# Fitting an antibody to a charged patch on a Nocardiopsis protein

How can a binder grip a surface that mixes both charges? This site, on a peptidoglycan binding-like domain-containing protein from Nocardiopsis, sets aspartates and arginines among polar and hydrophobic residues. Burying a charge costs it its water, so an antibody Fv must supply suitable partners while also fitting the shape.

Target sequence: MSTFEIIASNGQEVDWDNPVPRWGFTDGADSFVDEVAYQDGDTITDAVVRFQQAGKLPTGEVSVGERERCDVDWVHKDHPHRYRVTVTE

Starting Fv: VH: QVQLQESGPGLVAPSQSLSITCTVSGFSLTKKVVNWVRQPPGKGLEWLGMIGSKGTKRYNSALKSRLSISKDNSKSQVFLKMNSLHTDDTARYYCARSLGTYMNYWGQGTTLTVSS VL: DIVLTQSPASLSASVGETVTITCRASGNVVGEVAWYQQKQGKSPQLLVYSADYLLDGVPSRFSGSGSGTQYSLKINSLQPEDFGSYYCQHAFSRPFTFGGGTKLEIK

A model of the two together, with the target as the first chain:
């Protein structure tokens, strides 16, 4: 069983003037371990599937268990939370 | 000022096809997601699908075989097509612009009656 | 598909009362819930999104709460303009689904 956090970034932490939004995951560090594209209208489930299809999550059953408000200024306003995701092998 | 307005045929016979147009103003279809939602008389709301800013389409899986959503960015129009109509498709049809995944601007809706 | 069950289906209340409408999801939607108001003959209007975020311009007497599978919309100090139908909606996964609605009638 592996646990990750997924956060939507508006991209400003990389390029303030021409931000490109993305989904990132982290194990608690200050930077993303890996990322996938963010598309308008995405759900958290879309993000999980996109990570899986890109081979960036461990193989197994994936569940989104909980979320917490994310107060960083680069968080995407449409998903201003960090999502706890669990992968069960 | 953000506005959406639906227009459609009003009355259609069973087994025929529906085409409804959503005309938008106050925003660009290249920057916002538009959803389609219907409401049968006296009943609740059913999400039908959406078209994204870059043209990505998503459909309610229960209706996917009969639905098609498209748009013309230059005309500020979104189109809903539905084939093989049943009397159960009688409803008011809305288009709505998303705030993320939630619909914060709605058209007035247009009524479709499917009857012989 | 995630099914949303609203309760009560209908409710009568007096001006000045506090009412609570509930929405139960058939699976964990992790706070990805919105609430809409629909007055008779009108389009739905978004009130609350992401469980507890109030849309700008919506009166502060409206509030949302909840987590997991249980969500609520609370209306404090009910006003005459609050009558109509209320719907919850989830955005955790596709398809988006709505609750069956709650009809609020002012006595």
């Amino acid at each position: 069983m592996s646990t990750f956090e997924i956060i939507a970034s508006n991209g400003q932490e990389v390029d303030w003037d021409n931000p490109v939004p993305r989904w990132g995951f982290t194990d608690g560090a200050d930077s993303f371990v890996d990322e996938v594209a963010y598309q308008d209208g995405d759900t958290i489930t879309d993000a999980v599937v996109r990570f899986q299809q890109a081979g960036k999550l461990p193989t197994g059953e994936v569940s989104v268990g909980e979320r917490e408000r994310c107060d960083v200024d680069w968080v995407h306003k449409d998903h201003p939370h960090r999502y706890r995701v669990t992968v069960t092998e | 000022q953000v506005q959406l307005q639906e227009s459609g045929p009003g009355l259609v016979a069973p087994s025929q096809s529906l085409s409804i147009t959503c005309t938008v103003s106050g925003f660009s279809l290249t920057k916002k997601v538009v959803n389609w939602v219907r409401q049968p008389p006296g009943k609740g709301l059913e999400w039908l699908g959406m078209i994204g800013s870059k043209g990505t389409k998503r459909y309610n899986s229960a209706l996917k075989s009969r639905l098609s959503i498209s748009k013309d960015n230059s005309k500020s129009q979104v189109f809903l097509k539905m084939n093989s109509l049943h009397t159960d498709d009688t409803a008011r049809y809305y288009c709505a612009r998303s705030l993320g995944t939630y619909m914060n601007y709605w058209g007035q809706g247009t009524t479709l009656t499917v009857s012989s | 598909d995630i099914v949303l069950t609203q309760s009560p289906a209908s409710l009568s209340a007096s001006v000045g009362e506090t009412v609570t409408i509930t929405c139960r999801a058939s699976g964990n939607v992790v706070g990805e819930v919105a609430w809409y108001q629909q007055k008779q003959g009108k389009s739905p209007q978004l009130l609350v999104y992401s469980a507890d975020y109030l849309l700008d311009g919506v009166p502060s007497r409206f509030s949302g709460s909840g987590s997991g599978t249980q969500y609520s919309l609370k209306i404090n100090s009910l006003q005459p303009e609050d009558f109509g139908s209320y719907y919850c909606q989830h955005a955790f996964s596709r398809p988006f689904t709505f609750g069956g609605g709650t009809k609020l009638e002012i006595k």

All structures and binding effects here are computed, and none is measured. Antibody residues carry HC (heavy chain) or LC (light chain) and are numbered sequentially along each chain; unprefixed residues belong to the target. Each round modifies the baseline, the best design so far.

## Round 1: LC S93E

The predicted effect of LC S93E is weaker engagement than the baseline. Serine and glutamate both rest against Thr45 from this CDR-L3 position. The new charge finds no partner, so it may cost desolvation for no return.

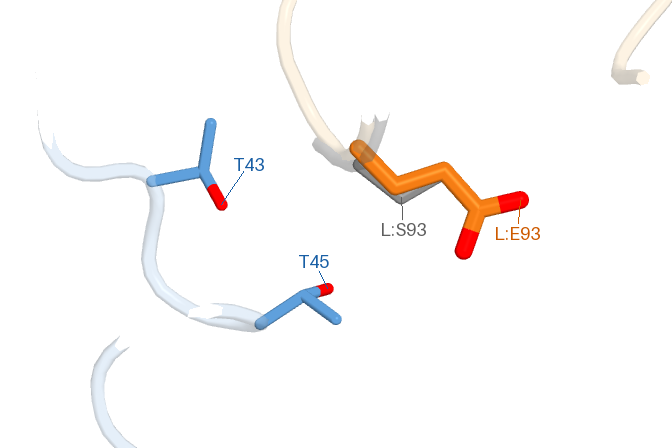
LC S93E near Thr43 and Thr45, with the old side chain gray, the new one orange and target residues blue. The close-ups each come from a single predicted structure, whose polar contacts are dashed; some don't hold up in repeat predictions, and the text doesn't count them.

## Round 2: HC G100P

For HC G100P, the computed change in binding is a large decrease. HC Gly100, in CDR-H3, only grazes Gly41 and Asp78, yet the proline variant cannot be placed reliably on the target. Proline's ring may forbid a backbone shape this loop needs.

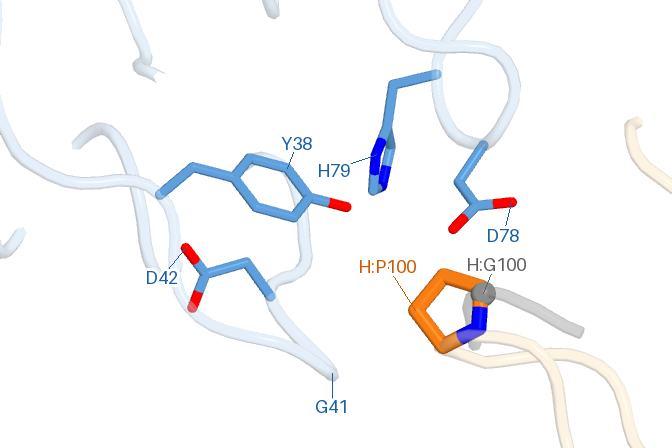
HC G100P near Gly41, Asp78 and His79.

## Round 3: HC R58K

In silico, HC R58K should leave affinity about unchanged. In CDR-H2, HC Arg58 sits near the like-charged Arg50, whereas lysine forms a salt bridge with Asp46. The pairing looks more attractive but brings no clear gain, so arginine stays.

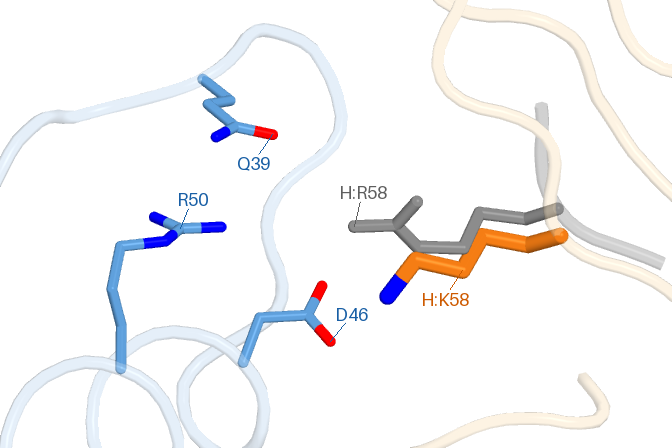
HC R58K near Gln39, Asp46 and Arg50.

## Round 4: LC G31W

LC G31W is predicted to engage the target far less well than the baseline. LC Gly31, in CDR-L1, hydrogen-bonds to Arg67 through its backbone. With tryptophan, no dependable binding arrangement emerges, perhaps because the indole cannot fit so close to the target.

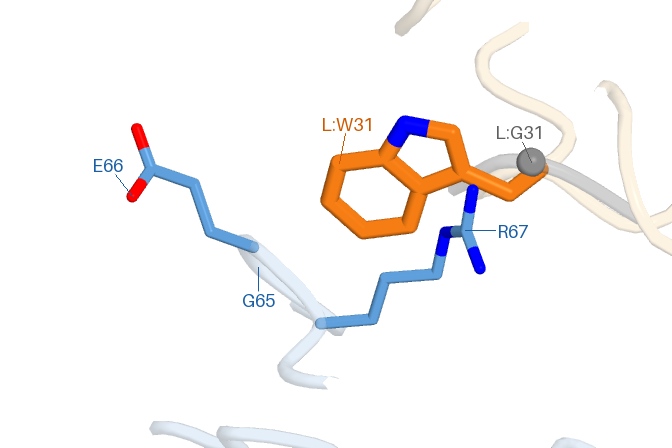
LC G31W near Gly65, Glu66 and Arg67.

## Round 5: LC G31H

The computed change for LC G31H is a steep drop in binding. Histidine is smaller and more polar than tryptophan, but it too leaves the complex uncertain. The backbone bond to Arg67 may depend on glycine's small size or conformational freedom.

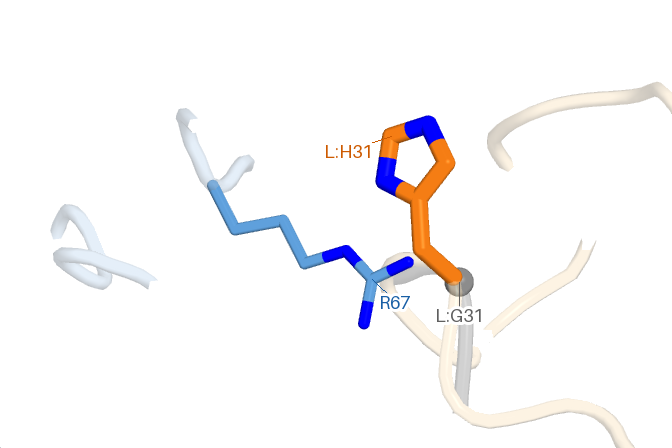
LC G31H, overlaid on the earlier design's pose, beside Arg67.

## Round 6: HC G100S and LC Y53R

Together, HC G100S and LC Y53R should sharply lower predicted affinity. LC Tyr53, in CDR-L2, hydrogen-bonds to Arg69 and lies against it and His81, while HC Gly100 brushes the target's loops. The variant has no trustworthy placement. Arginine might repel Arg69, or serine might disturb CDR-H3; this round cannot separate them.

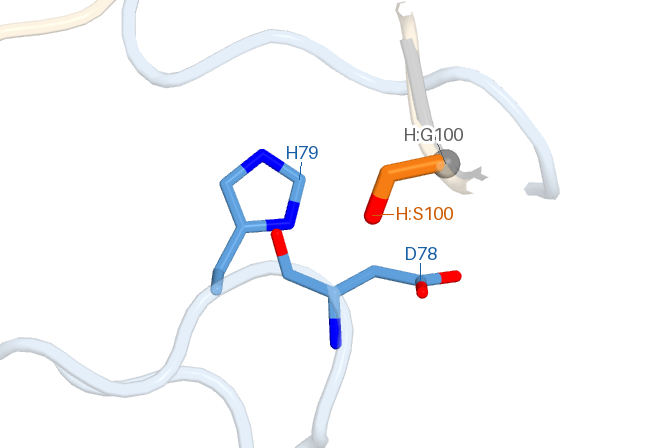
HC G100S, overlaid on the earlier design's pose, near Asp78 and His79.

## Round 7: LC Y53V

With LC Y53V, modelled engagement falls far below the baseline. Valine keeps none of tyrosine's contacts with Arg69 and His81. A short hydrophobic group apparently cannot replace the reach, flat face and hydroxyl of the ring.

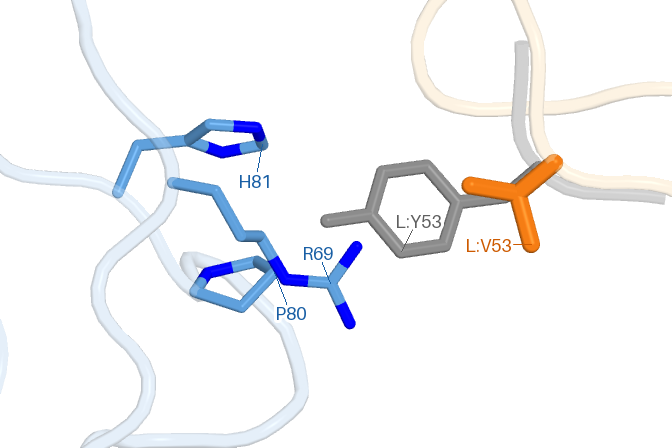
LC Y53V near Arg69, Pro80 and His81.

## Round 8: HC G52R and HC T56G

For HC G52R with HC T56G, the computed change is an increase in binding. HC Gly52 has no lasting contact, but arginine reaches from CDR-H2 to lie against Gln39 and form salt bridges with Asp42 and Asp46, despite Arg50 nearby. HC Thr56's faint touch on Gln39 disappears, and HC Ser53 gains a backbone hydrogen bond to Asp40. The arginine is the likelier contributor, though neither swap is isolated here. Both enter the baseline.

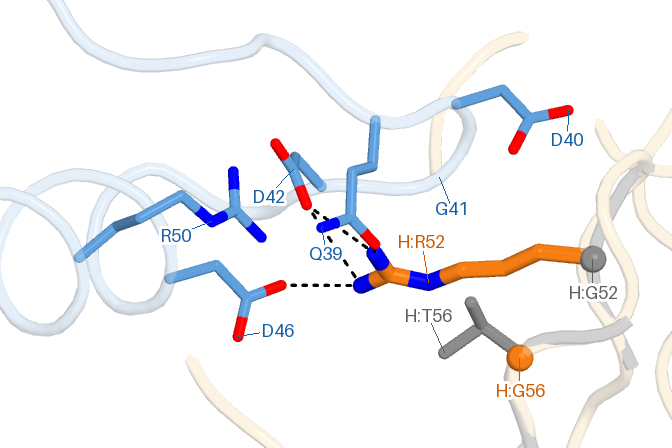
HC G52R and HC T56G near Gln39, Asp40, Asp42, Asp46 and Arg50.

## Round 9: HC R52A and HC S53Y

In silico, HC R52A with HC S53Y should greatly reduce affinity. The swaps remove the arginine that pairs with Asp42 and Asp46 and put a bulky ring where serine hydrogen-bonds to Asp40. No convincing complex results, and either change could be responsible.

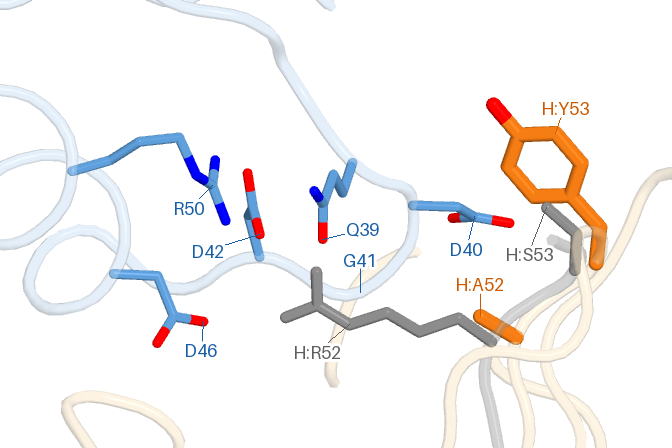
HC R52A and HC S53Y near Asp40, Asp42 and Asp46.

## Round 10: LC G31D

The predicted effect of LC G31D is much weaker engagement. Aspartate might seem a natural partner for Arg67, yet the antibody again lacks a reliable placement. Aromatic and acidic replacements fare alike, suggesting a need for glycine's geometry that charge cannot offset.

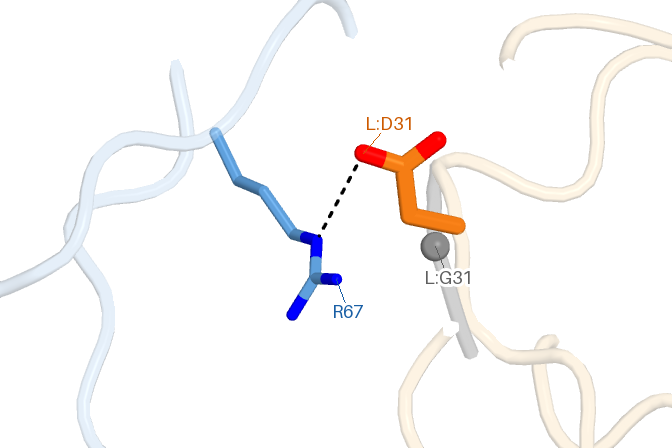
LC G31D beside Arg67.

## Round 11: LC R94H

Computed binding rises with LC R94H. In CDR-L3, LC Arg94 forms a salt bridge with Asp46 and a hydrogen bond to the Gly41 backbone; histidine only skims these residues and Thr43. HC Arg58 now pairs with Asp46, while HC Thr101 loses contact with Thr43. With HC Arg52 already serving Asp46, the swap may relieve crowding among positive charges. It joins the baseline.

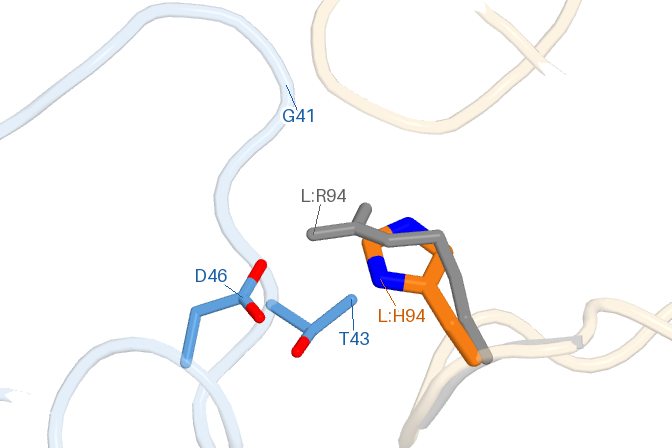
LC R94H near Gly41, Thr43 and Asp46.

## Round 12: HC T101K

HC T101K should lower affinity in the model. Threonine nestles against Gly41 from CDR-H3, whereas lysine extends to His79 and hydrogen-bonds to the Asp78 backbone. These new contacts may not repay the lost fit and the cost of confining a flexible, charged side chain.

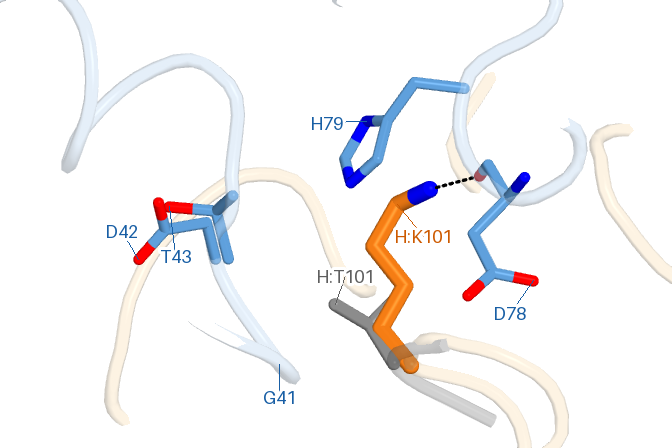
HC T101K near Gly41, Thr43, Asp78 and His79.

## Round 13: HC N104D

Predicted engagement improves on the baseline with HC N104D. Neither asparagine nor aspartate holds a contact with the target from this CDR-H3 position, though HC Thr101 shifts from Gly41 to Thr43. The contacts do not explain the gain; an effect on loop shape or overall charge is possible. The swap is carried forward.

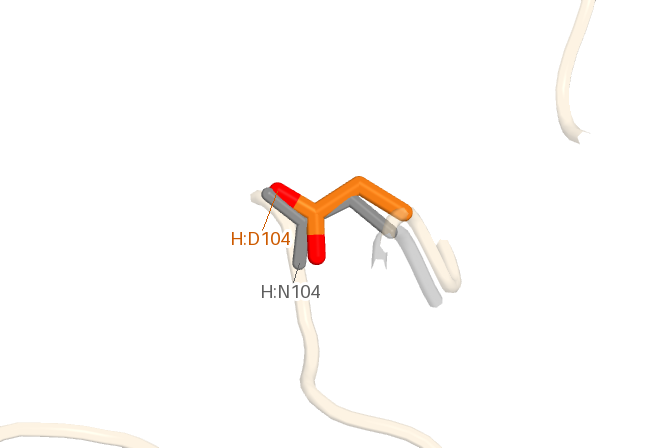
HC N104D, with no target residue close enough to be drawn.

## Round 14: LC E32Q

For LC E32Q, the computed change is a decrease in binding. Glutamine keeps the hydrogen bond from CDR-L1 to Tyr83 but loses glutamate's salt bridge with Arg67 and its close fit against Tyr83. LC Val30 also trades its backbone bond to Arg67 for simple contact. Since the side chains are similar in size, charge probably matters here.

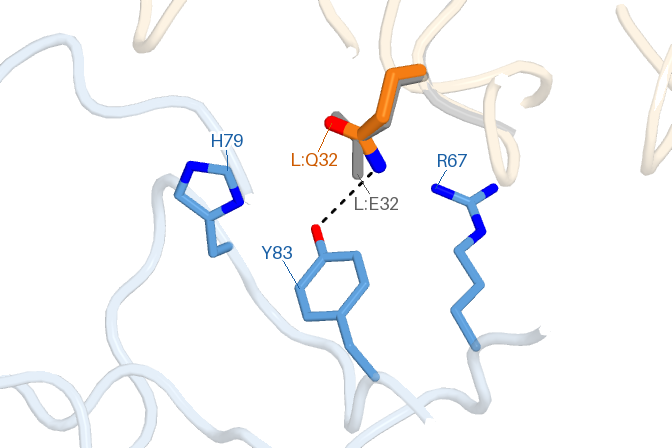
LC E32Q near Arg67, His79 and Tyr83.

## Round 15: HC R52S

In silico, HC R52S should weaken affinity considerably. Serine merely brushes Asp40, giving up arginine's salt bridges with Asp42 and Asp46, its bond to the Asp40 backbone and its contact with Gln39. This lone swap supports a central role for the arginine.

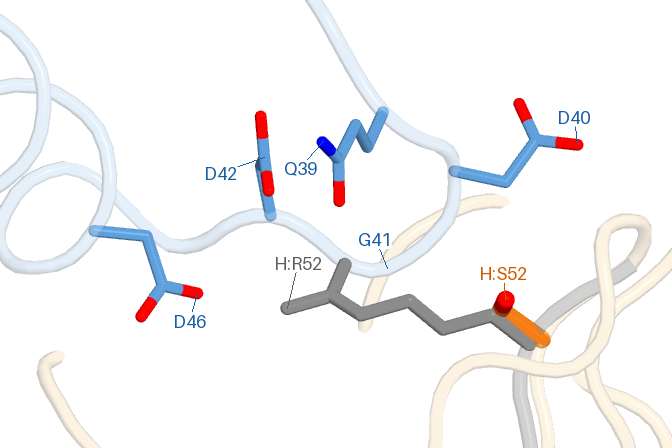
HC R52S near Gln39, Asp40, Asp42 and Asp46.

## Round 16: HC S53P

With HC S53P, predicted engagement is comparable to the baseline. Proline replaces serine's hydrogen bond to Asp40 with close contact, and HC Thr101 regains Gly41. That hydrogen bond therefore seems replaceable, but serine is retained.

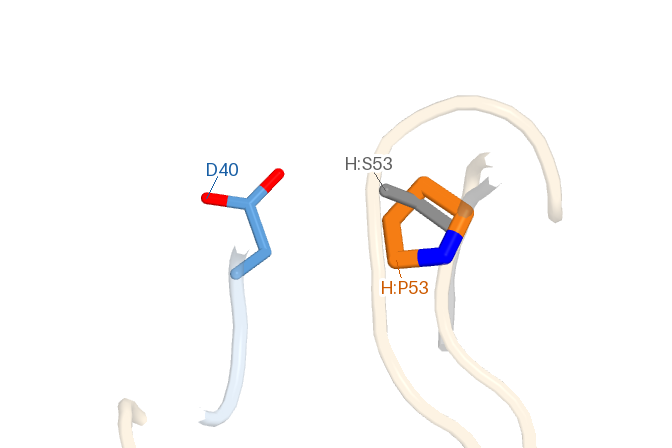
HC S53P beside Asp40.

## Round 17: LC V30Q

The computed change for LC V30Q is a large loss of binding. Valine sits against Val64 and Tyr83. Glutamine keeps the backbone bond to Arg67, touches Val64 and Gly65 and hydrogen-bonds to the Val64 backbone, but leaves Tyr83. LC Asn28 loses its bond to Gly65. Gains elsewhere, including a salt bridge from LC Asp52 to Arg69, apparently cannot replace the compact hydrophobic fit.

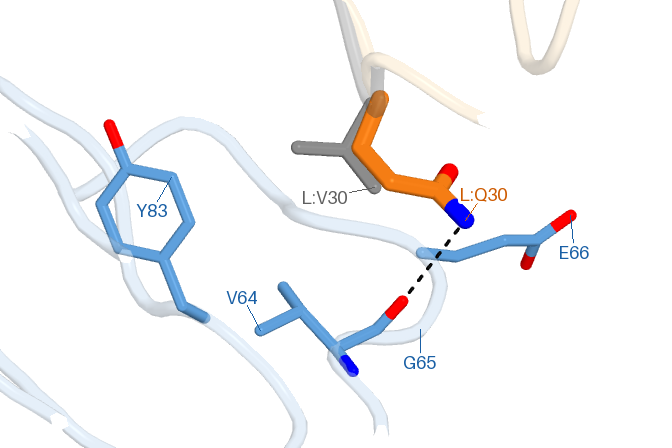
LC V30Q near Val64, Gly65 and Tyr83.

## Round 18: HC K54G

HC K54G should make little difference to modelled affinity. Neither residue maintains contact with the target from this CDR-H2 position, and HC Thr101 touching Gly41 again brings no clear benefit. The baseline keeps lysine.

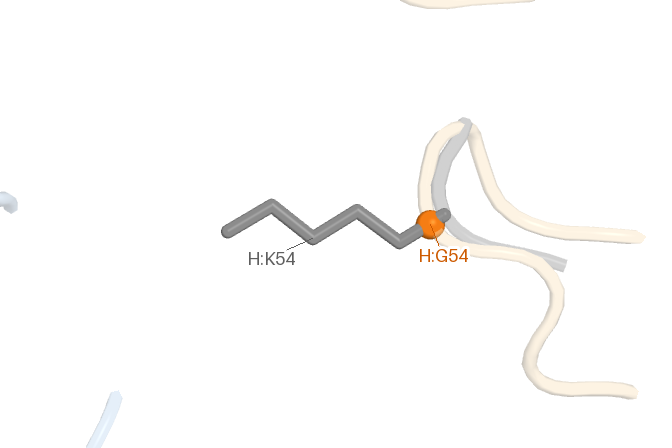
HC K54G, with no target residue close enough to be drawn.

## The resulting design

The best design is the baseline from round 13, carrying HC G52R, HC T56G, HC N104D and LC R94H. It is predicted to bind far better than the starting Fv, with a confidently modelled interface.

Final Fv: VH: QVQLQESGPGLVAPSQSLSITCTVSGFSLTKKVVNWVRQPPGKGLEWLGMIRSKGGKRYNSALKSRLSISKDNSKSQVFLKMNSLHTDDTARYYCARSLGTYMDYWGQGTTLTVSS VL: DIVLTQSPASLSASVGETVTITCRASGNVVGEVAWYQQKQGKSPQLLVYSADYLLDGVPSRFSGSGSGTQYSLKINSLQPEDFGSYYCQHAFSHPFTFGGGTKLEIK

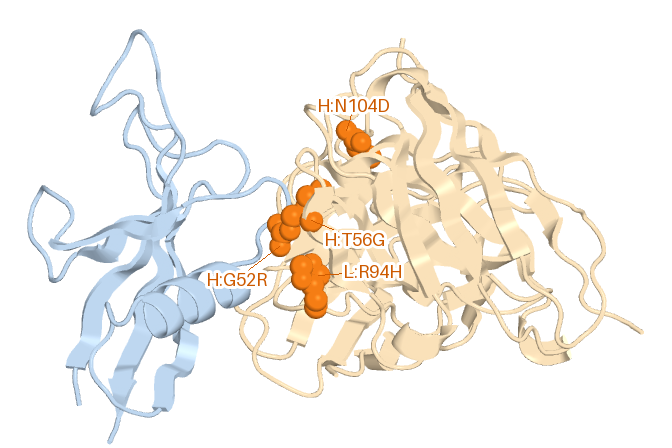
The final complex, with the target pale blue, the binder pale orange and side chains that differ from the start as orange spheres.

## What this target wants

On the acidic side, the predictions favor a long, positive side chain, HC Arg52, reaching Asp42 and Asp46. HC 58 accepts arginine or lysine. With HC Arg52 present, LC 94 does better as histidine, resting against Thr43, than as another arginine. HC 101 prefers compact threonine to lysine, and HC 104 prefers aspartate to asparagine for reasons that remain unclear.

On the basic side, they favor negative LC Glu32 at Arg67, aromatic LC Tyr53 against Arg69 and His81, and hydrophobic LC Val30 against Val64 and Tyr83. LC Phe92 and LC Phe96 add contacts with Ile44, Val64 and Thr43, though neither is varied.

The predictions argue for keeping glycine at LC 31 and HC 100, and against an unpaired negative charge at LC 93, a long polar group at LC 30, or shortening HC Arg52 or LC Tyr53. HC 53 tolerates proline and HC 54 glycine, without predicted gain.